User: The target is a bacteriocin from Lactobacillales: MAGGGVSADTQHPHPTYKDTWNYGVTSNGWAYSHYYLEAPIRLGSGSSVTDIWGNVKDYAKSNYGWANSGATKHWSWIQAKSFYSWYEF

The starting binder is a nanobody: QVQLQESGGGLVQPGGSLRLSCAASGRIYSTDNASWFRQAPGKEREFVAVAVGDSGLPFYADSVQGRFTVSRDDAKNTVYLQMNSLKPEDTAVYYCAINRKISDDDYEMYWGQGTQVTVSS

Predicted structure:
């Protein structure tokens, strides 16, 4: 989970299957979370962006392919947080 | 006005399971986000999980991903947290919260009173 200021990172959180989680906040204040889980079974990808308190500003889900979410950070967020998820379908 | 009351906390051994419940006195709207936070002694309150309104898609803190499951039952006006494979570092007071949109970029948080979860051998 990352937030605060300009940032960008890539992680691979799934313990078994190939996945990619790209997240950050751009210099223009765009907070994003892009997640793709490449599972050989029916597991979909999810992502979200929140403020510091967990209020969801955008979310995405995709059965096959990238789940891309993002929103323009507002000062009232204090800090943007990004999340990934996977779900059975 | 929403008042929240957690239950289901207790003492459990490492590797054990607990199911927390959060009963609301006022209505939980389908658009509300239902979430769980926790606070260990001497630490900041931290996010644990959220069930997104309308979609129900869950999101979790990295430390609990794969072990905890958040859910909601709007008919019973109740939020749940199923905690499996518990570890000593999960020891904390767990708080239920409702995040309600008041207007664009204005959300209100309603907090429960908390329930203690202790994981020790």
């Amino acid at each position: 989970m990352a937030g605060g200021g300009v940032s960008a990172d890539t992680q691979h959180p799934h313990p078994t299957y190939k996945d990619t989680w790209n997240y950050g906040v751009t210099s223009n204040g765009w907070a994003y979370s892009h997640y793709y889980l490449e599972a050989p079974i029916r597991l979909g990808s999810g992502s979200s962006v929140t403020d510091i308190w967990g209020n969801v500003k955008d979310y995405a889900k995709s059965n096959y392919g990238w789940a891309n979410s993002g929103a323009t950070k507002h000062w009232s967020w204090i800090q943007a947080k990004s999340f990934y998820s996977w779900y059975e379908f | 006005q929403v008042q929240l009351q957690e239950s289901g906390g207790g003492l459990v051994q490492p590797g054990g399971s607990l199911r927390l419940s959060c009963a609301a006195s006022g209505r939980i709207y389908s658009t509300d986000n239902a979430s769980w936070f926790r606070q260990a002694p001497g630490k900041e309150r931290e996010f644990v999980a959220v069930a997104v309104g309308d979609s129900g898609l869950p999101f979790y803190a990295d430390s609990v991903q794969g072990r905890f499951t958040v859910s909601r039952d709007d008919a019973k006006n109740t939020v749940y947290l199923q905690m499996n494979s518990l570890k000593p570092e999960d020891t904390a007071v767990y708080y239920c919260a409702i995040n309600r949109k008041i207007s664009d970029d204005d959300y209100e948080m309603y907090w429960g009173q908390g329930t203690q979860v202790t994981v020790s051998s």

Where do they meet?

Advisor: The structures and outcomes here are all computed, and none comes from an experiment. With residues numbered sequentially along each chain, the binder's CDR2 lies against target strands that include Ser47, Ser48, Tyr59, Lys61, Phe83 to Ser85, and Tyr87. Its CDR3 reaches the target's Asn55, Lys57 and His74, and some framework residues also make contact.

User: Would P58A, in the binder's CDR2, be expected to raise or lower binding?

Advisor: Raise it, most likely, and by a lot. Alanine keeps proline's backbone hydrogen bond to target Ser85. Nearby, binder Ser55 gains a backbone hydrogen bond to target Lys61, and binder Leu57 now reaches target Gly46 and Tyr59. Binder Phe59 leaves target Tyr59, and binder Gln65 leaves target Trp86. Removing proline's rigid ring may let the loop settle more closely. This candidate becomes the baseline, the best design so far, on which further substitutions are made.

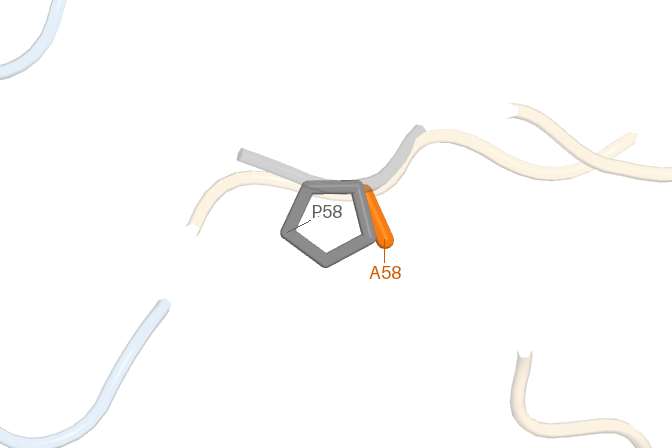
P58A, with the old side chain gray and the new one orange; target residues, blue in these close-ups, are too distant to appear here. The close-ups each come from a single predicted structure, whose polar contacts are dashed; only those that persist from model to model count as bonds in the text.

User: Does N99R, in CDR3, strengthen binding?

Advisor: Yes, it is predicted to. Arginine preserves asparagine's hydrogen bond to target Asn55 and also rests against that residue. The added contact from its longer chain seems to outweigh both the nearby positive charge of target Lys57 and a lost contact between binder Phe37 and target Trp53. The baseline now carries P58A and N99R.

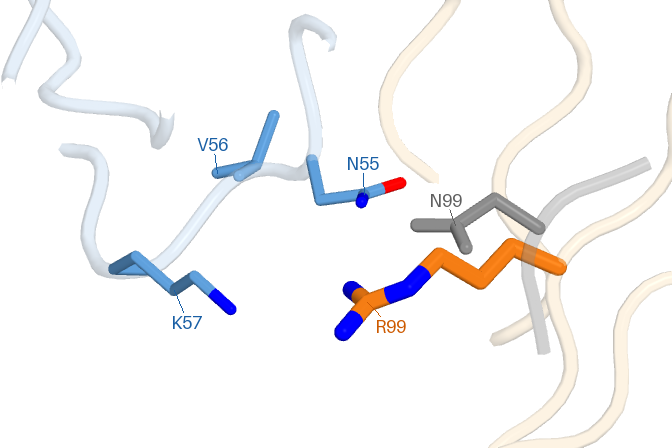
N99R beside target Asn55, Val56 and Lys57.

User: Is R99Y beneficial, detrimental or neutral?

Advisor: Detrimental, by prediction. Tyrosine still lies against target Asn55 and replaces the like-charge pairing with a hydrogen bond to target Lys57, but it gives up the hydrogen bond to Asn55. That bond may be the more valuable one. Arg99 stays.

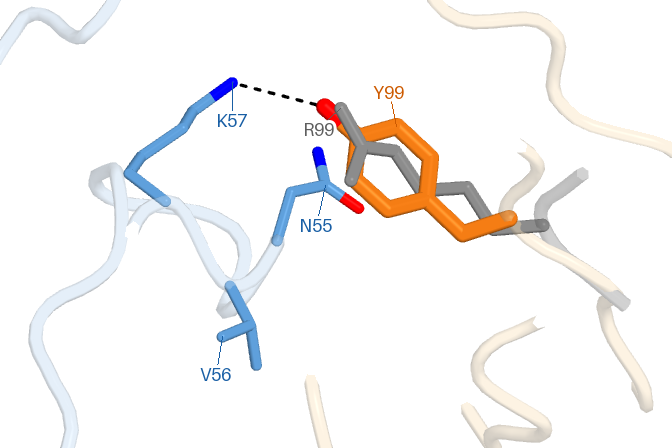
R99Y beside target Asn55, Val56 and Lys57.

User: If F59M were made in CDR2, would the binder lose grip?

Advisor: Yes, its modelled grip loosens greatly. The binder's Phe59 covers a patch formed by target Gly46, Ser47, Ser48, Phe83, Tyr84 and Ser85. With methionine, the binder cannot be placed reliably. A flexible chain, though hydrophobic, is probably a poor replacement for a broad, flat ring.

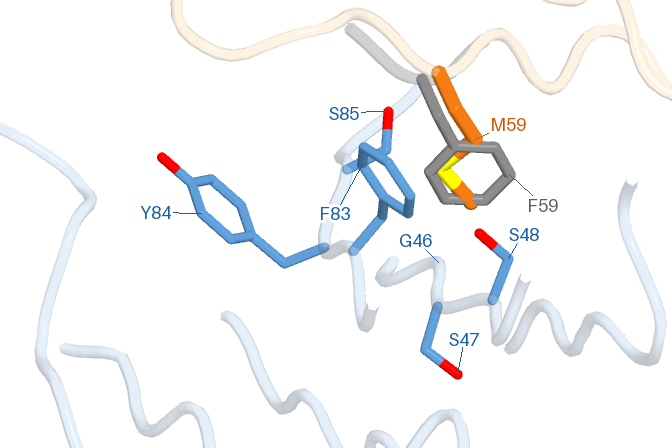
F59M with target Gly46 to Ser48 and Phe83 to Ser85.

User: What does L57I, also in CDR2, do to binding?

Advisor: Nothing, as far as the prediction can tell. Isoleucine retains leucine's contacts with target Gly46, Tyr59 and Tyr87 and trades Lys61 for Ser85, while binder Phe59 regains target Tyr59. Either branched hydrophobic shape appears to fit. The baseline keeps Leu57.

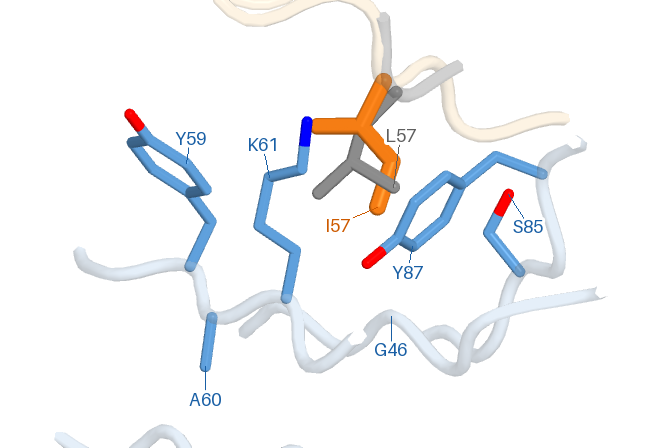
L57I among target Gly46, Tyr59, Lys61, Ser85 and Tyr87.

User: Where does the CDR2 substitution S55W stand relative to the baseline?

Advisor: Far behind it in predicted binding. The binder's Ser55 sits against target Tyr59 and makes a backbone hydrogen bond to target Lys61. Tryptophan yields no dependable model of the complex, perhaps because its double ring is too large for this part of the loop. Ser55 stays.

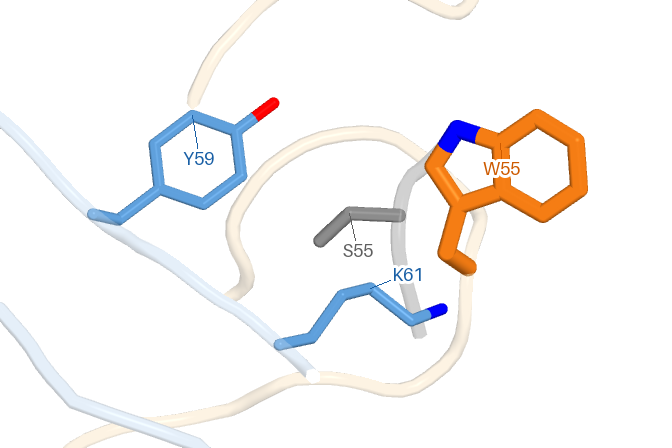
S55W near target Tyr59 and Lys61.

User: Would L57E be expected to raise or lower binding?

Advisor: Lower it sharply, most likely. Leucine nestles among target Gly46, Tyr59, Lys61 and Tyr87, whereas the glutamate candidate has no trustworthy bound position. Lys61 might look like a salt-bridge partner, but shielding a carboxylate from water between these aromatic rings probably costs too much. Leu57 stays.

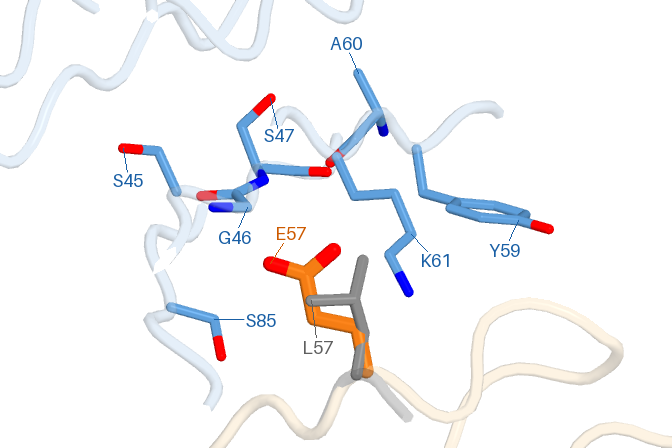
L57E laid onto the baseline's pose, near target Gly46, Tyr59, Lys61 and Ser85.

User: Does M109A, in CDR3, strengthen binding?

Advisor: No, predicted binding gets weaker. Methionine only grazes target Asn55, and alanine has no consistent contact. Binder Tyr107 picks up Asn55, but binder Arg99 no longer rests against it and moves away from target Lys57, and binder Phe47 loses target Gly54. Met109 may help hold its neighbours in place, and it is retained.

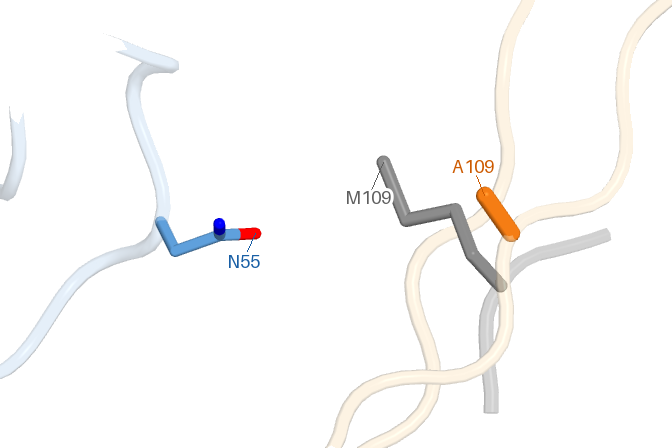
M109A near target Asn55.

User: Which label fits N33W, in CDR1: beneficial, detrimental or neutral?

Advisor: Strongly detrimental, according to the prediction. Asparagine just brushes target Val56, while tryptophan presses against both Val56 and Tyr59 of the target. Binder Phe59 also gains target Tyr59. However, the binder's Ser55, Leu57 and Arg99 lose their close fit against target Tyr59, Gly46 and Asn55, respectively. The large ring seems to make its contacts by displacing better ones. Asn33 stays.

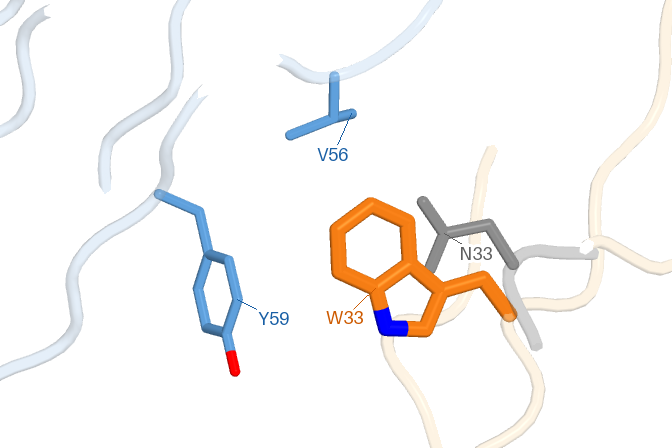
N33W with target Val56 and Tyr59.

User: Would the binder lose grip with A58Y?

Advisor: Yes, a great deal of its predicted grip. The backbone hydrogen bond to target Ser85 remains and no other contact changes, so the contacts don't explain the drop. Since alanine outperforms both proline and tyrosine, the loop may need a small, unconstraining residue here. Ala58 stays.

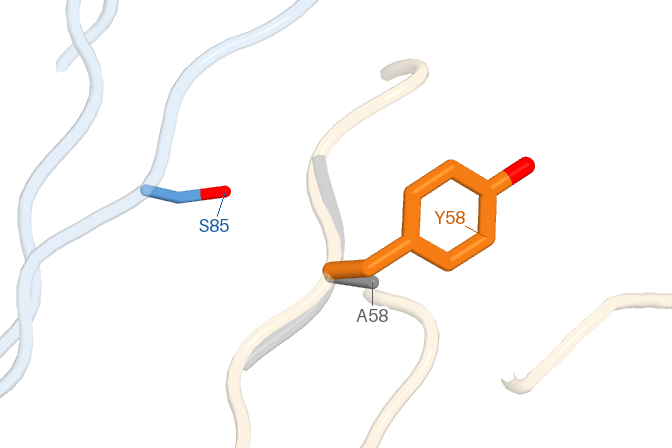
A58Y near target Ser85.

User: What verdict describes the effect of F59H on binding?

Advisor: Decline, and the computed decline is steep. Phenylalanine spans target Gly46 to Ser48 and Phe83 to Ser85, but with histidine the binder's placement becomes uncertain. Histidine's ring is flat too, yet it is smaller and more polar, which probably suits this patch poorly. Phe59 stays.

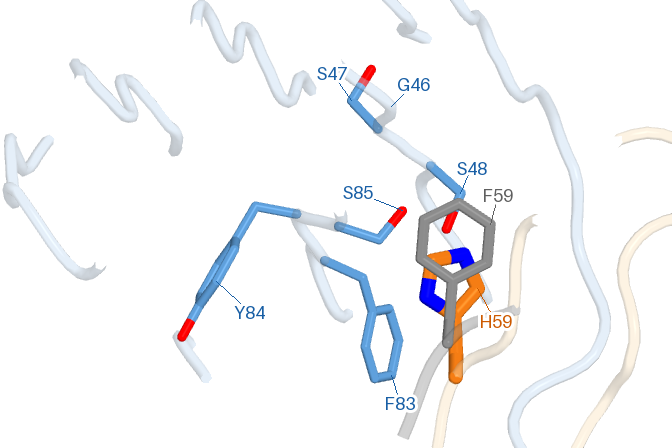
F59H with target Gly46 to Ser48 and Phe83 to Ser85.

User: Where does F59Y stand against the baseline?

Advisor: Far behind, the prediction says. Tyrosine adds only a hydroxyl, yet the ring's contacts across those same target strands give way to a complex that cannot be modelled with confidence. There may be neither room nor a hydrogen-bond partner at the ring's tip. The baseline is unchanged.

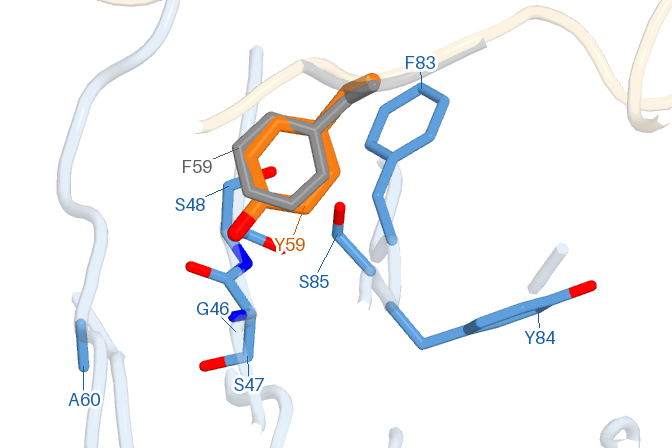
F59Y laid onto the baseline's pose, with target Gly46 to Ser48, Ala60 and Phe83 to Ser85.

User: Should S55R raise or lower binding?

Advisor: Lower it substantially, most likely. Serine's contact with target Tyr59 and its backbone hydrogen bond to target Lys61 both disappear, and arginine only skims Lys61. Binder Leu57 also loses target Gly46, although binder Phe59 gains target Tyr59. Charge repulsion could contribute, but uncharged tryptophan also fares badly, so size is the likelier common cause. Ser55 stays.

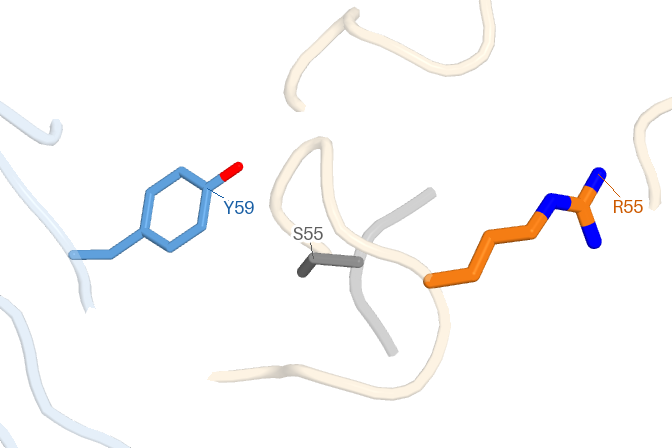
S55R near target Tyr59.

User: Does F59L strengthen binding?

Advisor: No, it is expected to weaken it, though less severely than methionine, histidine or tyrosine. Leucine still reaches target Ser48 and Phe83 but loses Gly46, Ser47, Tyr84 and Ser85. A compact nonpolar side chain apparently fills only part of the space that the phenyl ring covers. Phe59 stays.

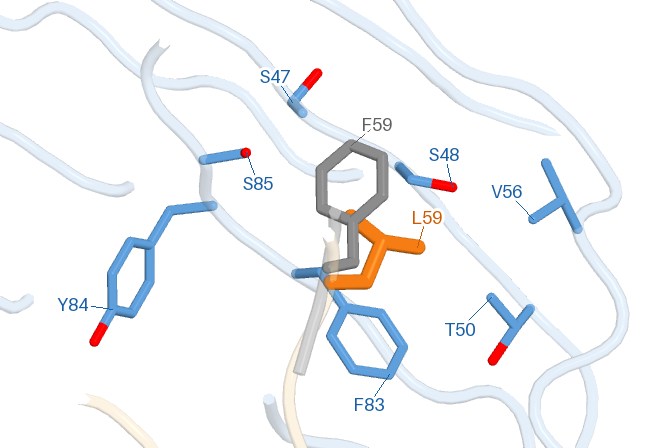
F59L with target Ser47, Ser48, Val56 and Phe83 to Ser85.

User: Is G56I, in CDR2, beneficial, detrimental or neutral?

Advisor: Highly detrimental, as modelled. Isoleucine turns glycine's faint contact with target Tyr87 into a firm one, and binder Phe59 gains target Tyr59, but binder Ser55 loses its backbone hydrogen bond to target Lys61. Glycine allows backbone angles that a branched residue resists, and the loop may depend on them. Gly56 stays.

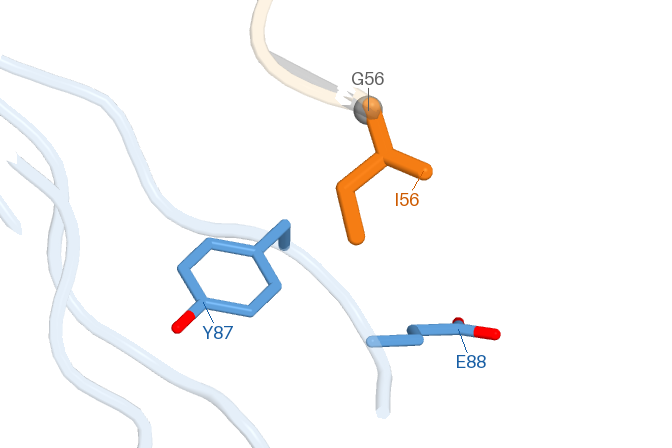
G56I near target Tyr87 and Glu88.

User: Would N33S cost the binder any grip?

Advisor: Yes, its predicted grip loosens. Asparagine's light touch on target Val56 is gone, and serine makes no lasting contact with the target. So small a change hardly explains the result, but with tryptophan also behind, an intermediate size may fit best. Asn33 stays.

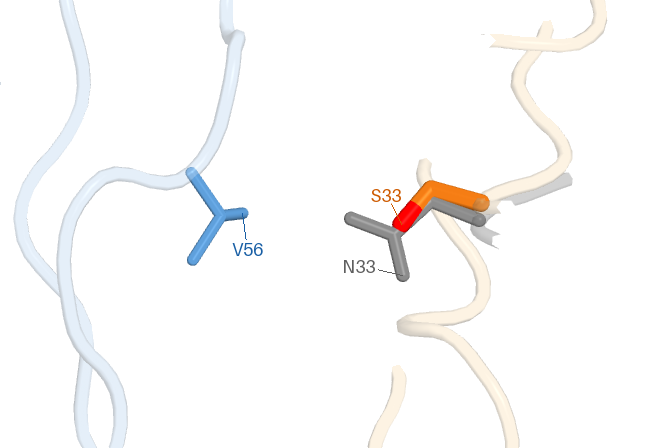
N33S near target Val56.

User: Which design is best overall?

Advisor: The one carrying P58A and N99R, which has a confidently modelled interface and is predicted to bind far better than the starting nanobody: QVQLQESGGGLVQPGGSLRLSCAASGRIYSTDNASWFRQAPGKEREFVAVAVGDSGLAFYADSVQGRFTVSRDDAKNTVYLQMNSLKPEDTAVYYCAIRRKISDDDYEMYWGQGTQVTVSS

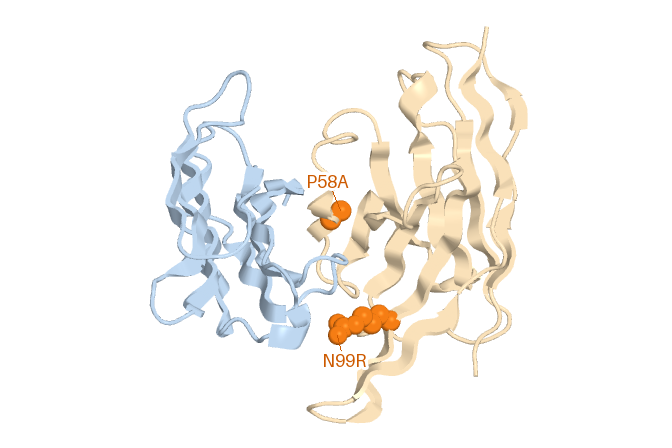
The final complex, with the target pale blue, the binder pale orange, and the side chains changed by P58A and N99R as orange spheres.

User: What does this target want from a binder?

Advisor: The predictions favor a closely fitted CDR2 against the target's strands. At binder position 59 they prefer phenylalanine, covering target Gly46 to Ser48 and Phe83 to Ser85, over every replacement tried. Position 57 suits a branched hydrophobic residue, leucine or isoleucine, against target Tyr59 and Tyr87. The binder's Ser55, Gly56 and Ala58 do best small, in a loop whose backbone hydrogen-bonds to target Lys61 and Ser85. Binder Val52 and Phe47 add nonpolar contact with target Tyr59 and Phe83, respectively, though neither is varied here.

In CDR3, the predictions favor a long polar side chain at position 99 that both hydrogen-bonds to target Asn55 and lies against it, as arginine does. The binder's Met109 and Asn33 appear worth keeping despite their slight contacts. The things to avoid are bulk at binder positions 33, 55, 56 and 58, proline at 58, a negative charge at 57 and a polar ring at 59. A new contact is no sure gain if it disturbs those already there.